# Designing a nanobody against ribosomal protein uL24

The target is the archaeal large ribosomal subunit protein uL24.

Target sequence: MVTSSQPRKQRKYRYNAPLHIKSKFMTANLSEDLKKKYSKRSARVIVGDVVKIMRGDHAGTEGKVREVDVKREHVTVEGVSVAKADGKEEARPIHPSNLMITKLNLEDEKRVASLERK

Starting nanobody, numbered sequentially along the chain: QVQLVQSGGGLVQAGGSLRLSCAASVRDFYIADSGWYRQAPGKQRELVADIDGKSGPYYADSGKGRFTISRDNAKNTVYLQMNRLKPEDTAVYYCHAWFHGEGGEYAWGQGTQVTVSS

Here is the predicted structure of the unmutated complex.
Amino acid sequence: MVTSSQPRKQRKYRYNAPLHIKSKFMTANLSEDLKKKYSKRSARVIVGDVVKIMRGDHAGTEGKVREVDVKREHVTVEGVSVAKADGKEEARPIHPSNLMITKLNLEDEKRVASLERK
Amino acid sequence: QVQLVQSGGGLVQAGGSLRLSCAASVRDFYIADSGWYRQAPGKQRELVADIDGKSGPYYADSGKGRFTISRDNAKNTVYLQMNRLKPEDTAVYYCHAWFHGEGGEYAWGQGTQVTVSS
């Protein structure tokens, strides 16, 4: 934890340092097939990953990650929504701890290298 | 706006096969990431199969071993071959695709009814 006597610097450090620090909070377990393939238990969730919801009203539902909100530590999953009073559907934010990744988005070569690194 | 036009649904007896098609209406980009979802009455839309250029096909448990997703980039079309159909496969099937180019967005097809009689 970084401490500063200047609140602005402390807020900036949390905000500006966080991509790799905050992204540690955005991890979800890998499916058994993926654990075997990459010899890893978990990975950071990114847009385009296919995930299964493991807990809650939508448990068992699979879908593609639509948005990742690192600040709020939530993701949204395609096909997972709640109805609003006006009849419109709103995407339900889901914490990554409630997800299992079943298919990885491999478009980013840096992610692929990280997954294959032992 | 990009439109996905679906075809190939219908009524089939249990044990039969159907091939669903989903074609993009626009030629100024390519489908990089696409999938099929289905929605039975009273249920949330759920992923059936997904395909992208790097990680290859993924199948949800409901269709694993029976369904094959594929794409023909020259025709800008995604297919779902469904074999050994069961009555529980009855649903409206939707294709869902990510389009590179014009701001990058997901689009849904109009839906096609698949009905499997016992």

All structures and outcomes here are computed, and none has been confirmed by experiment.

## Tyr58Leu + Tyr106Lys

Q: Does Tyr58Leu + Tyr106Lys reduce predicted binding relative to the baseline, our best design so far?

A: Yes, sharply, so the starting design remains the baseline. Its Tyr58, in CDR2, lies against target Val50, Glu62, Thr102 and Lys103, hydrogen-bonding to Glu62 and Thr102. Its Tyr106, in CDR3, rests on target Arg66. The variant has no reliable pose, but leucine cannot make those hydrogen bonds, and lysine may repel the arginine.

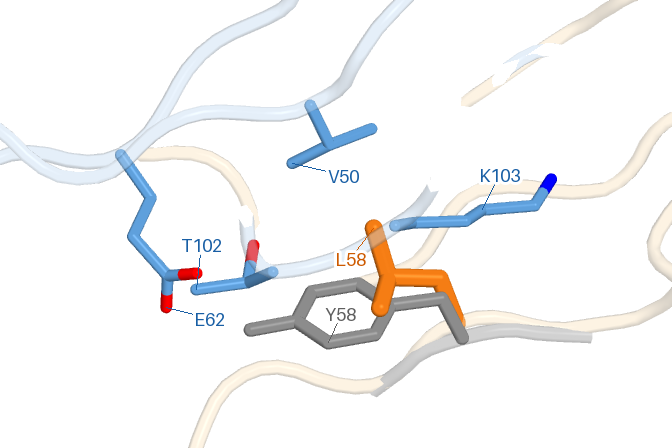
Tyr58Leu overlaid on the baseline pose near target Val50, Glu62, Thr102 and Lys103, with the old side chain gray, the new one orange and target residues blue. Each close-up shows one of several predicted models, with close polar atoms joined by dashes; the text counts only contacts that most of the models share.

## Asp50Thr + Tyr58Gln + Tyr106Phe

Q: True or false: Asp50Thr + Tyr58Gln + Tyr106Phe is expected to outperform the baseline.

A: False, it falls far short, with no dependable placement. Binder Asp50, in CDR2, forms salt bridges with target Lys64 and Lys103, which neutral threonine cannot replace. Both tyrosines change too, so the blame cannot be divided.

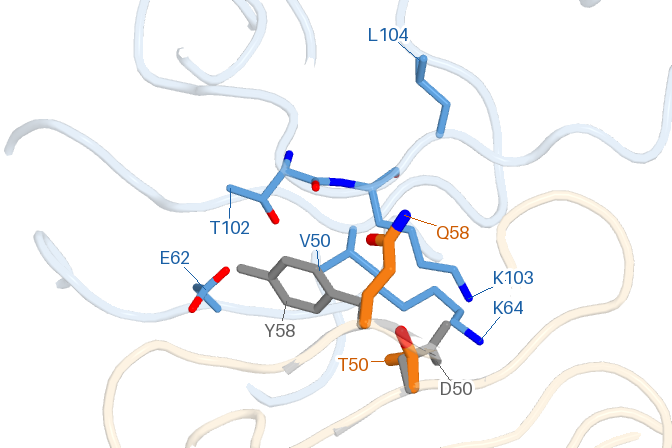
Tyr58Gln and Asp50Thr overlaid on the baseline pose near target Val50, Glu62, Lys64, Thr102 and Lys103.

## Ile51Pro + Tyr106Ile

Q: What does Ile51Pro + Tyr106Ile do to predicted affinity?

A: It lowers it greatly and leaves the pose uncertain. Binder Ile51 only grazes target Lys103, but proline could distort CDR2 between Asp50 and Asp52, which both pair with that lysine. Isoleucine at 106 also removes the ring resting on target Arg66.

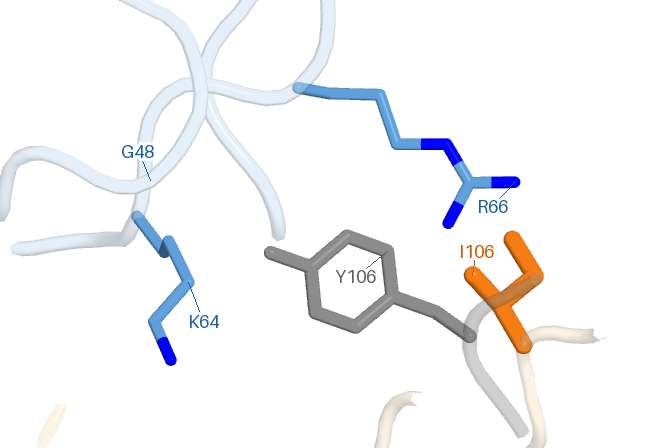
Tyr106Ile overlaid on the baseline pose near target Gly48, Lys64 and Arg66.

## Ile31Arg + Gly56Glu + Gly104Thr

Q: Compared with the baseline, does Ile31Arg + Gly56Glu + Gly104Thr have improved predicted binding?

A: Yes, by a wide margin, and it becomes the baseline. Binder positions 31 (CDR1) and 104 (CDR3) make no lasting contact before or after, while 56 (CDR2) keeps its backbone hydrogen bond to target Lys103.

Elsewhere, binder Ala60 and Asp61 engage target Glu62, Trp98 meets target Gly48, and Asp52 and Lys54 lose their proximity to target Glu107. Replacing two flexible glycines may steady the loops, though no single mutation can be credited.

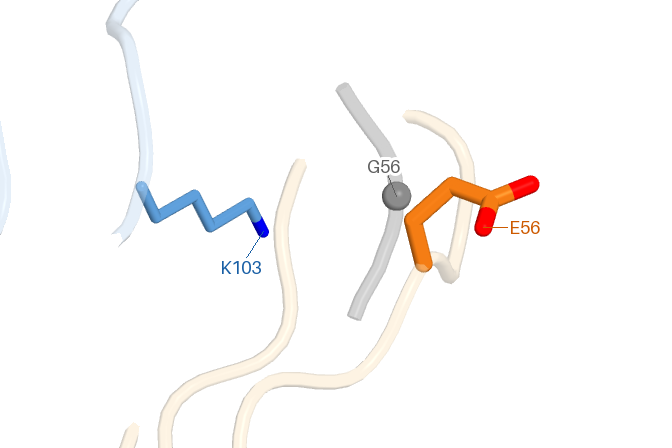
Gly56Glu beside target Lys103.

## Asp52Trp + Tyr106Trp

Q: Up, down or flat: predicted binding after Asp52Trp + Tyr106Trp?

A: Far down, without a credible pose, so the baseline stands. Tryptophan cannot reproduce the salt bridge from binder Asp52 to target Lys103, and a larger ring at 106 may fit poorly against target Arg66.

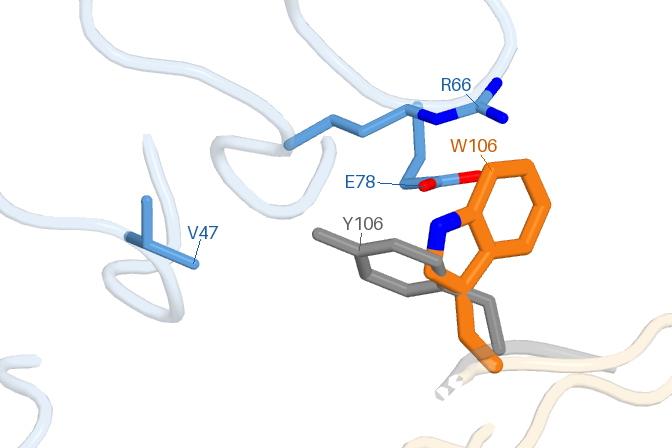
Tyr106Trp overlaid on the baseline pose near target Val47, Arg66 and Glu78.

## Gly53Ser + Pro57Thr

Q: Does Gly53Ser + Pro57Thr reduce predicted binding?

A: No, it increases it, and both CDR2 mutations carry forward. Binder Ser53 hydrogen-bonds to target Glu107, where glycine had no stable contact. Thr57, like the proline, only brushes target Lys103. The new bond plausibly helps, although a few contacts fade, including binder Glu56's backbone bond to Lys103.

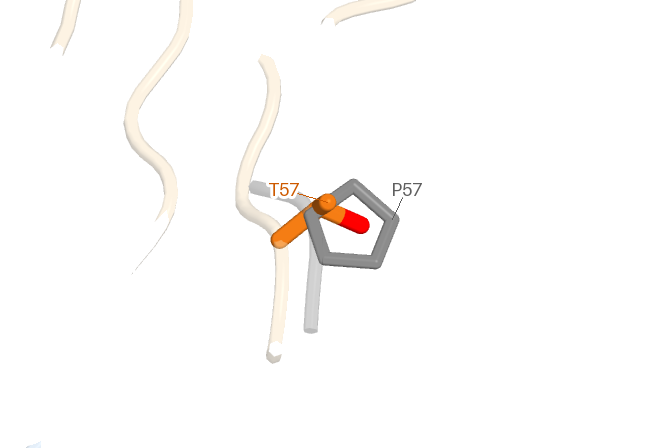
Pro57Thr, with no target residue near enough to draw.

## Glu56Arg + His100Tyr

Q: True or false: Glu56Arg + His100Tyr would beat the baseline in predicted binding.

A: False, it trails badly and is dropped. Binder Arg56 reaches target Leu106, and CDR3 Tyr100 adds target Asn105 to the histidine's contact with Glu107. Framework Arg45 loses target Gly79. The contacts explain little, though a positive charge near target Lys103 may be unwelcome.

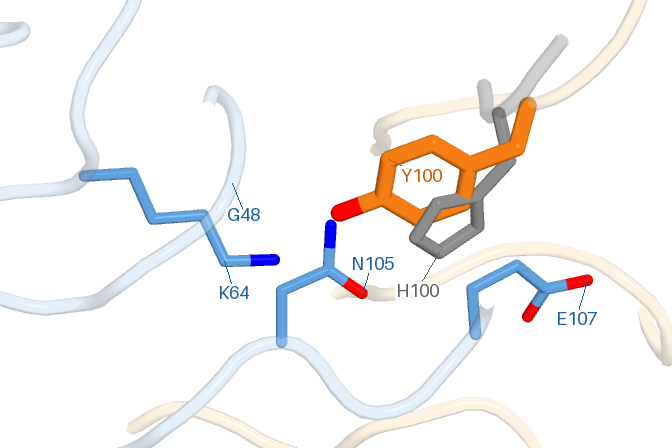
His100Tyr near target Gly48, Lys64, Asn105 and Glu107.

## Tyr58Val + Tyr106Phe

Q: What does Tyr58Val + Tyr106Phe do to modelled affinity?

A: It lowers it substantially. Binder Val58 still touches target Val50 and Lys103 but loses Glu62 and Thr102. Phe106 stays against target Arg66 without the hydrogen bond that Tyr106 makes in this baseline, and binder Asp50 loses its bridge to target Lys103. These missing polar contacts probably contribute.

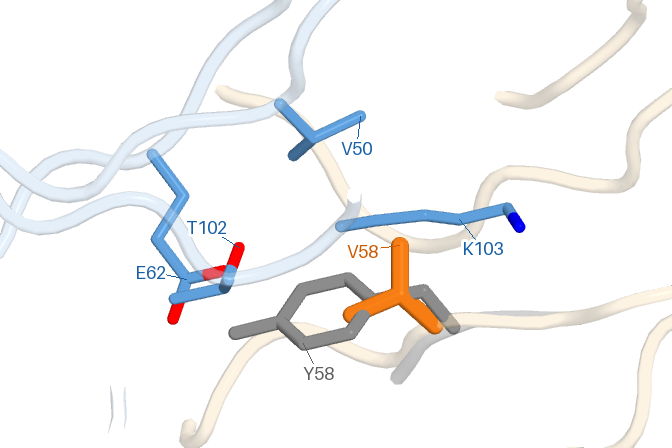
Tyr58Val near target Val50, Glu62, Thr102 and Lys103.

## Lys54Trp + Tyr58Glu

Q: Does Lys54Trp + Tyr58Glu improve on the baseline's predicted binding?

A: No, it declines steeply, and no trustworthy pose emerges. Binder Lys54, in CDR2, only skims target Leu106, so there is little contact to lose. The likelier trouble is Glu58, which trades a well-packed ring for a negative charge near target Glu62.

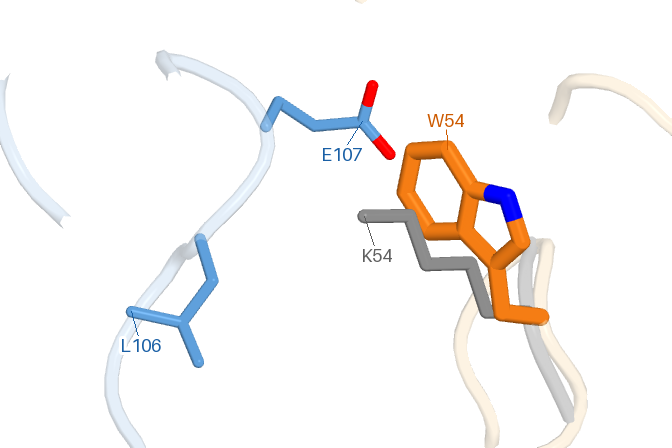
Lys54Trp overlaid on the baseline pose near target Leu106 and Glu107.

## Asp52Glu + Tyr58Phe + Tyr106Arg

Q: Up, down or flat: expected binding after Asp52Glu + Tyr58Phe + Tyr106Arg?

A: Down, and heavily. Binder Glu52 keeps the bridge to target Lys103, but Asp50 loses its own. Arg106 pairs with target Glu78 while sitting close to the like-charged Arg66. Phe58 keeps all the tyrosine's packing and neither hydrogen bond, which suggests that the hydroxyl matters, without isolating it.

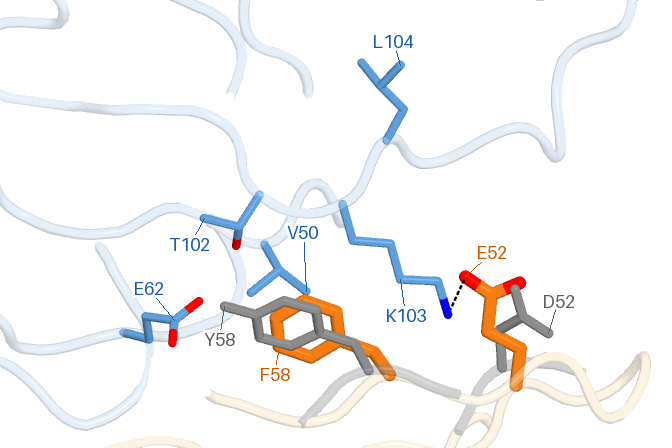
Tyr58Phe and Asp52Glu near target Val50, Glu62, Thr102 and Lys103.

## Asp33His + Asp52Leu + Tyr58Arg

Q: Does Asp33His + Asp52Leu + Tyr58Arg weaken predicted binding?

A: Yes, severely, and the pose is unreliable. Binder Asp33, in CDR1, bridges to target Lys64, as Asp52 does to Lys103. Removing both acids and putting arginine near Lys103 likely spoils the charge match.

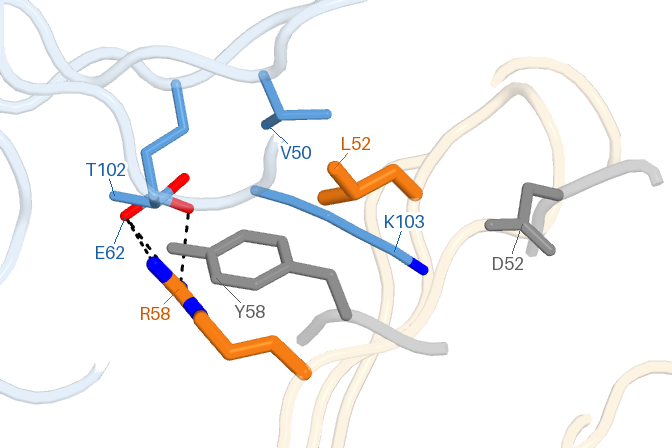
Tyr58Arg and Asp52Leu near target Val50, Glu62, Thr102 and Lys103.

## Trp98Leu + Tyr106Ser

Q: True or false: Trp98Leu + Tyr106Ser is predicted to outperform the baseline.

A: True, and it becomes the new baseline. In CDR3, Leu98 keeps the tryptophan's contact with target Lys64 but gives up Val47 and Gly48. Ser106 loses the ring's packing yet hydrogen-bonds to both target Arg66 and Glu78.

Binder His96 now also bonds to Glu78, the Thr104 backbone bonds to Arg66, and Trp108 meets target Gly79, while Asp61 loses its bridge to target Lys52. Together, the smaller side chains may let CDR3 settle into this polar network.

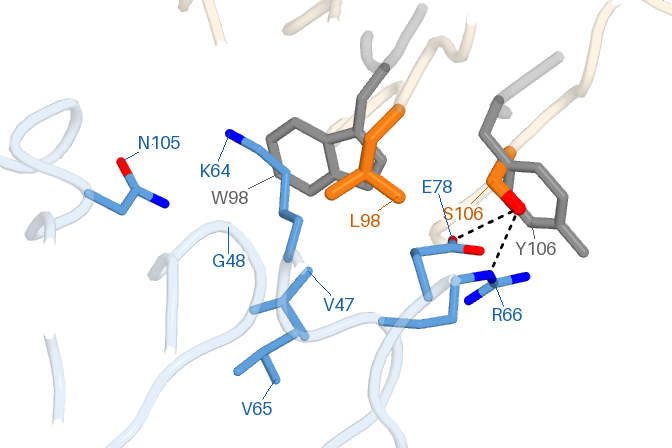
Trp98Leu and Tyr106Ser near target Val47, Gly48, Lys64, Arg66 and Glu78.

## His96Tyr + Thr104Arg

Q: What does His96Tyr + Thr104Arg do to predicted affinity?

A: It lowers it greatly, so neither mutation is kept. Binder Tyr96 lies against target Lys64 instead of bonding to Glu78, and Arg104 loses the backbone bond to target Arg66. Binder Arg45 and Trp108 both leave target Gly79, suggesting that this side of the interface loosens.

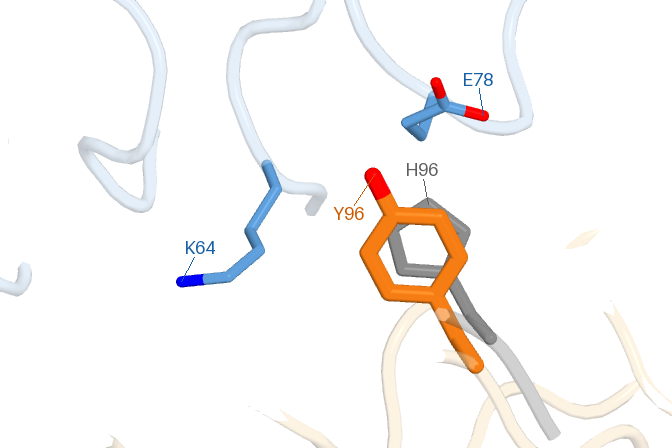
His96Tyr near target Lys64 and Glu78.

## Tyr58His + Leu98His

Q: Is predicted binding better with Tyr58His + Leu98His than with the baseline?

A: No, it is much worse, with no convincing placement. Histidine at binder 58 is probably too short to reproduce tyrosine's bonds to target Glu62 and Thr102. At 98, it puts a polar ring where leucine rests against target Lys64.

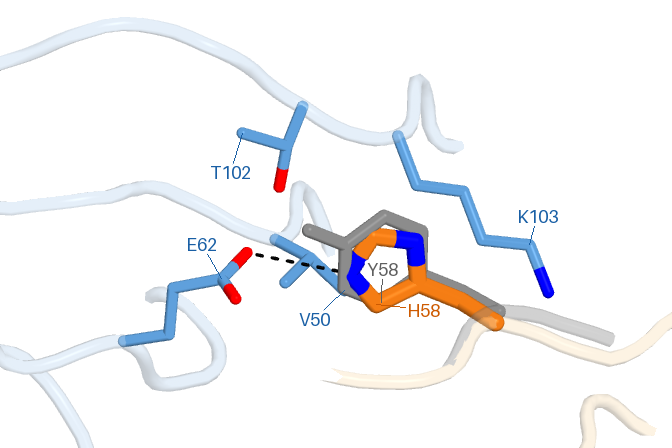
Tyr58His near target Val50, Glu62, Thr102 and Lys103.

## Asp33Asn + His100Lys + Ser106Tyr

Q: Up, down or flat: computed binding after Asp33Asn + His100Lys + Ser106Tyr?

A: A long way down. Binder Asn33 loses the salt bridge to target Lys64, and Lys100 gives up the histidine's current contact with target Val47. Tyr106 bonds to the target backbone at Val65 and Arg66, but its bond to Glu78 goes, as do the bonds from binder His96 and Thr104. Gains elsewhere apparently cannot compensate.

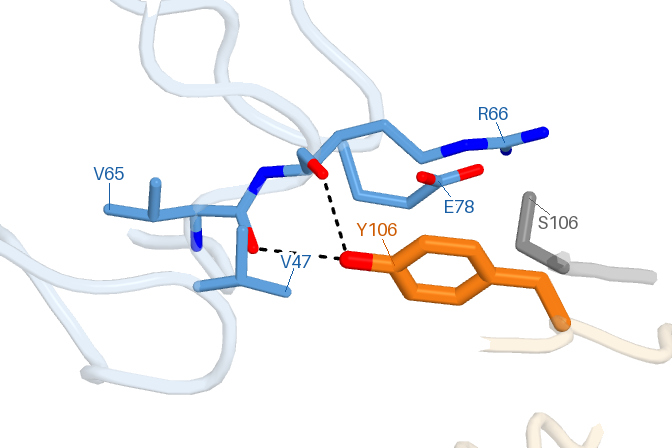
Ser106Tyr near target Val47, Val65, Arg66 and Glu78.

## Asp33His + Ser53Val

Q: Does Asp33His + Ser53Val reduce predicted binding?

A: Yes, drastically, leaving no dependable pose. Histidine at binder 33 lacks the negative charge that pairs with target Lys64, and valine at 53 has no hydroxyl to offer target Glu107. Either loss could be responsible.

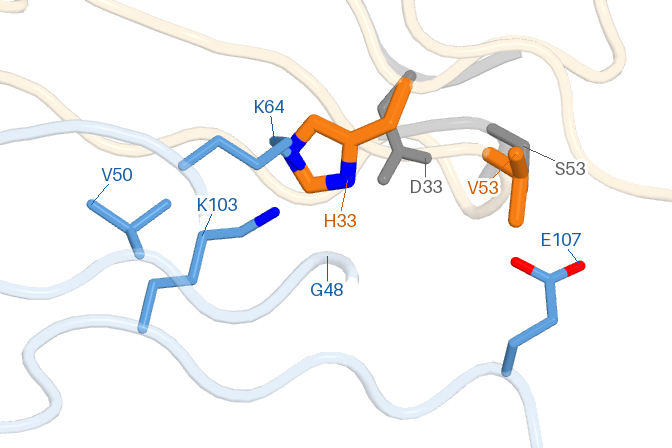
Asp33His and Ser53Val overlaid on the baseline pose near target Gly48, Val50, Lys64, Lys103 and Glu107.

## His96Tyr + Ser106Tyr

Q: True or false: His96Tyr + Ser106Tyr would surpass the baseline in predicted binding.

A: False, it falls well behind. Binder Tyr96 again turns to target Lys64, while Tyr106 rests on target Arg66 and bonds to the Val65 backbone. Both lose their hydrogen bonds to target Glu78, and Thr104 loses its bond to Arg66. Two large rings seem to disrupt the network that the smaller residues support.

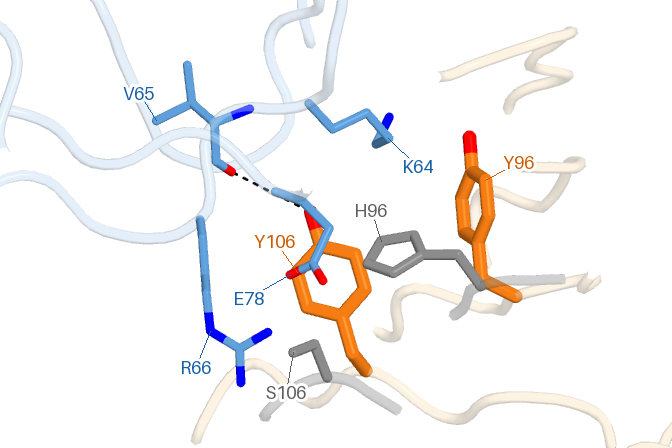
Ser106Tyr and His96Tyr near target Lys64, Val65, Arg66 and Glu78.

## Asp33Gln + Asp50Ile + His100Leu

Q: What does Asp33Gln + Asp50Ile + His100Leu do to expected affinity?

A: It lowers it sharply, and the baseline stands. Binder Gln33 hydrogen-bonds to target Gly48 and Lys64, Ile50 lies against target Val50 and Lys64, and Leu100 keeps target Val47. However, both aspartates' salt bridges are gone, and neutral contacts appear to be a poor substitute.

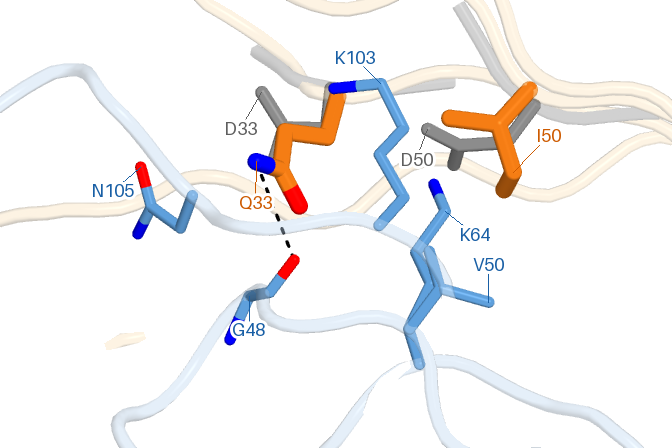
Asp33Gln and Asp50Ile near target Gly48, Val50, Lys64, Lys103 and Asn105.

## What this target wants from a binder

The best design carries Ile31Arg + Gly53Ser + Gly56Glu + Pro57Thr + Trp98Leu + Gly104Thr + Tyr106Ser. It has a confidently modelled interface and is predicted to bind far better than the start.

Final sequence: QVQLVQSGGGLVQAGGSLRLSCAASVRDFYRADSGWYRQAPGKQRELVADIDSKSETYYADSGKGRFTISRDNAKNTVYLQMNRLKPEDTAVYYCHALFHGEGTESAWGQGTQVTVSS

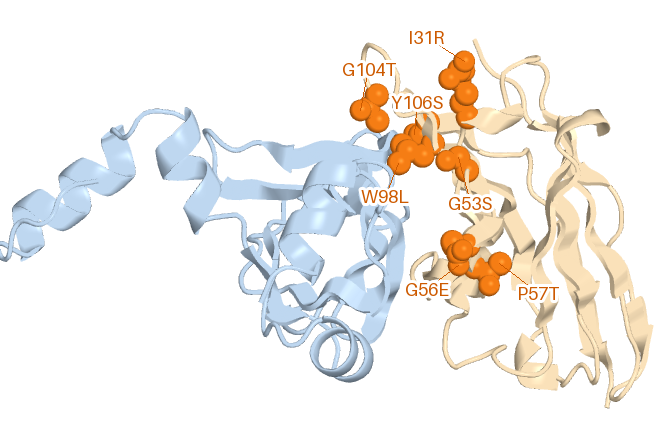
The final complex, with the target pale blue, the binder pale orange and the side chains that differ from the start as orange spheres.

Every variant combines mutations, so the preferences at individual positions are inferences. The predictions favor aspartates at binder 33, 50 and 52, facing target Lys64 and Lys103. They favor tyrosine at binder 58, with its ring against target Val50 and Lys103 and hydrogen bonds to Glu62 and Thr102. Serine at binder 53 suits target Glu107.

In CDR3, they favor His96 and a small, polar Ser106, alongside Leu98, with hydrogen bonds to target Glu78 and Arg66 supported by the Thr104 backbone. The framework also carries the interface: binder Tyr37, Gln44, Arg45, Leu47 and Trp108, never mutated here, engage the target strands around Glu62 and the loops around His58 and Glu78.

The predictions argue against neutralizing the aspartates, replacing Tyr58 even with phenylalanine, or putting tyrosine at 96 or back at 106. On this surface, extra packing does not appear to repay lost salt bridges and hydrogen bonds.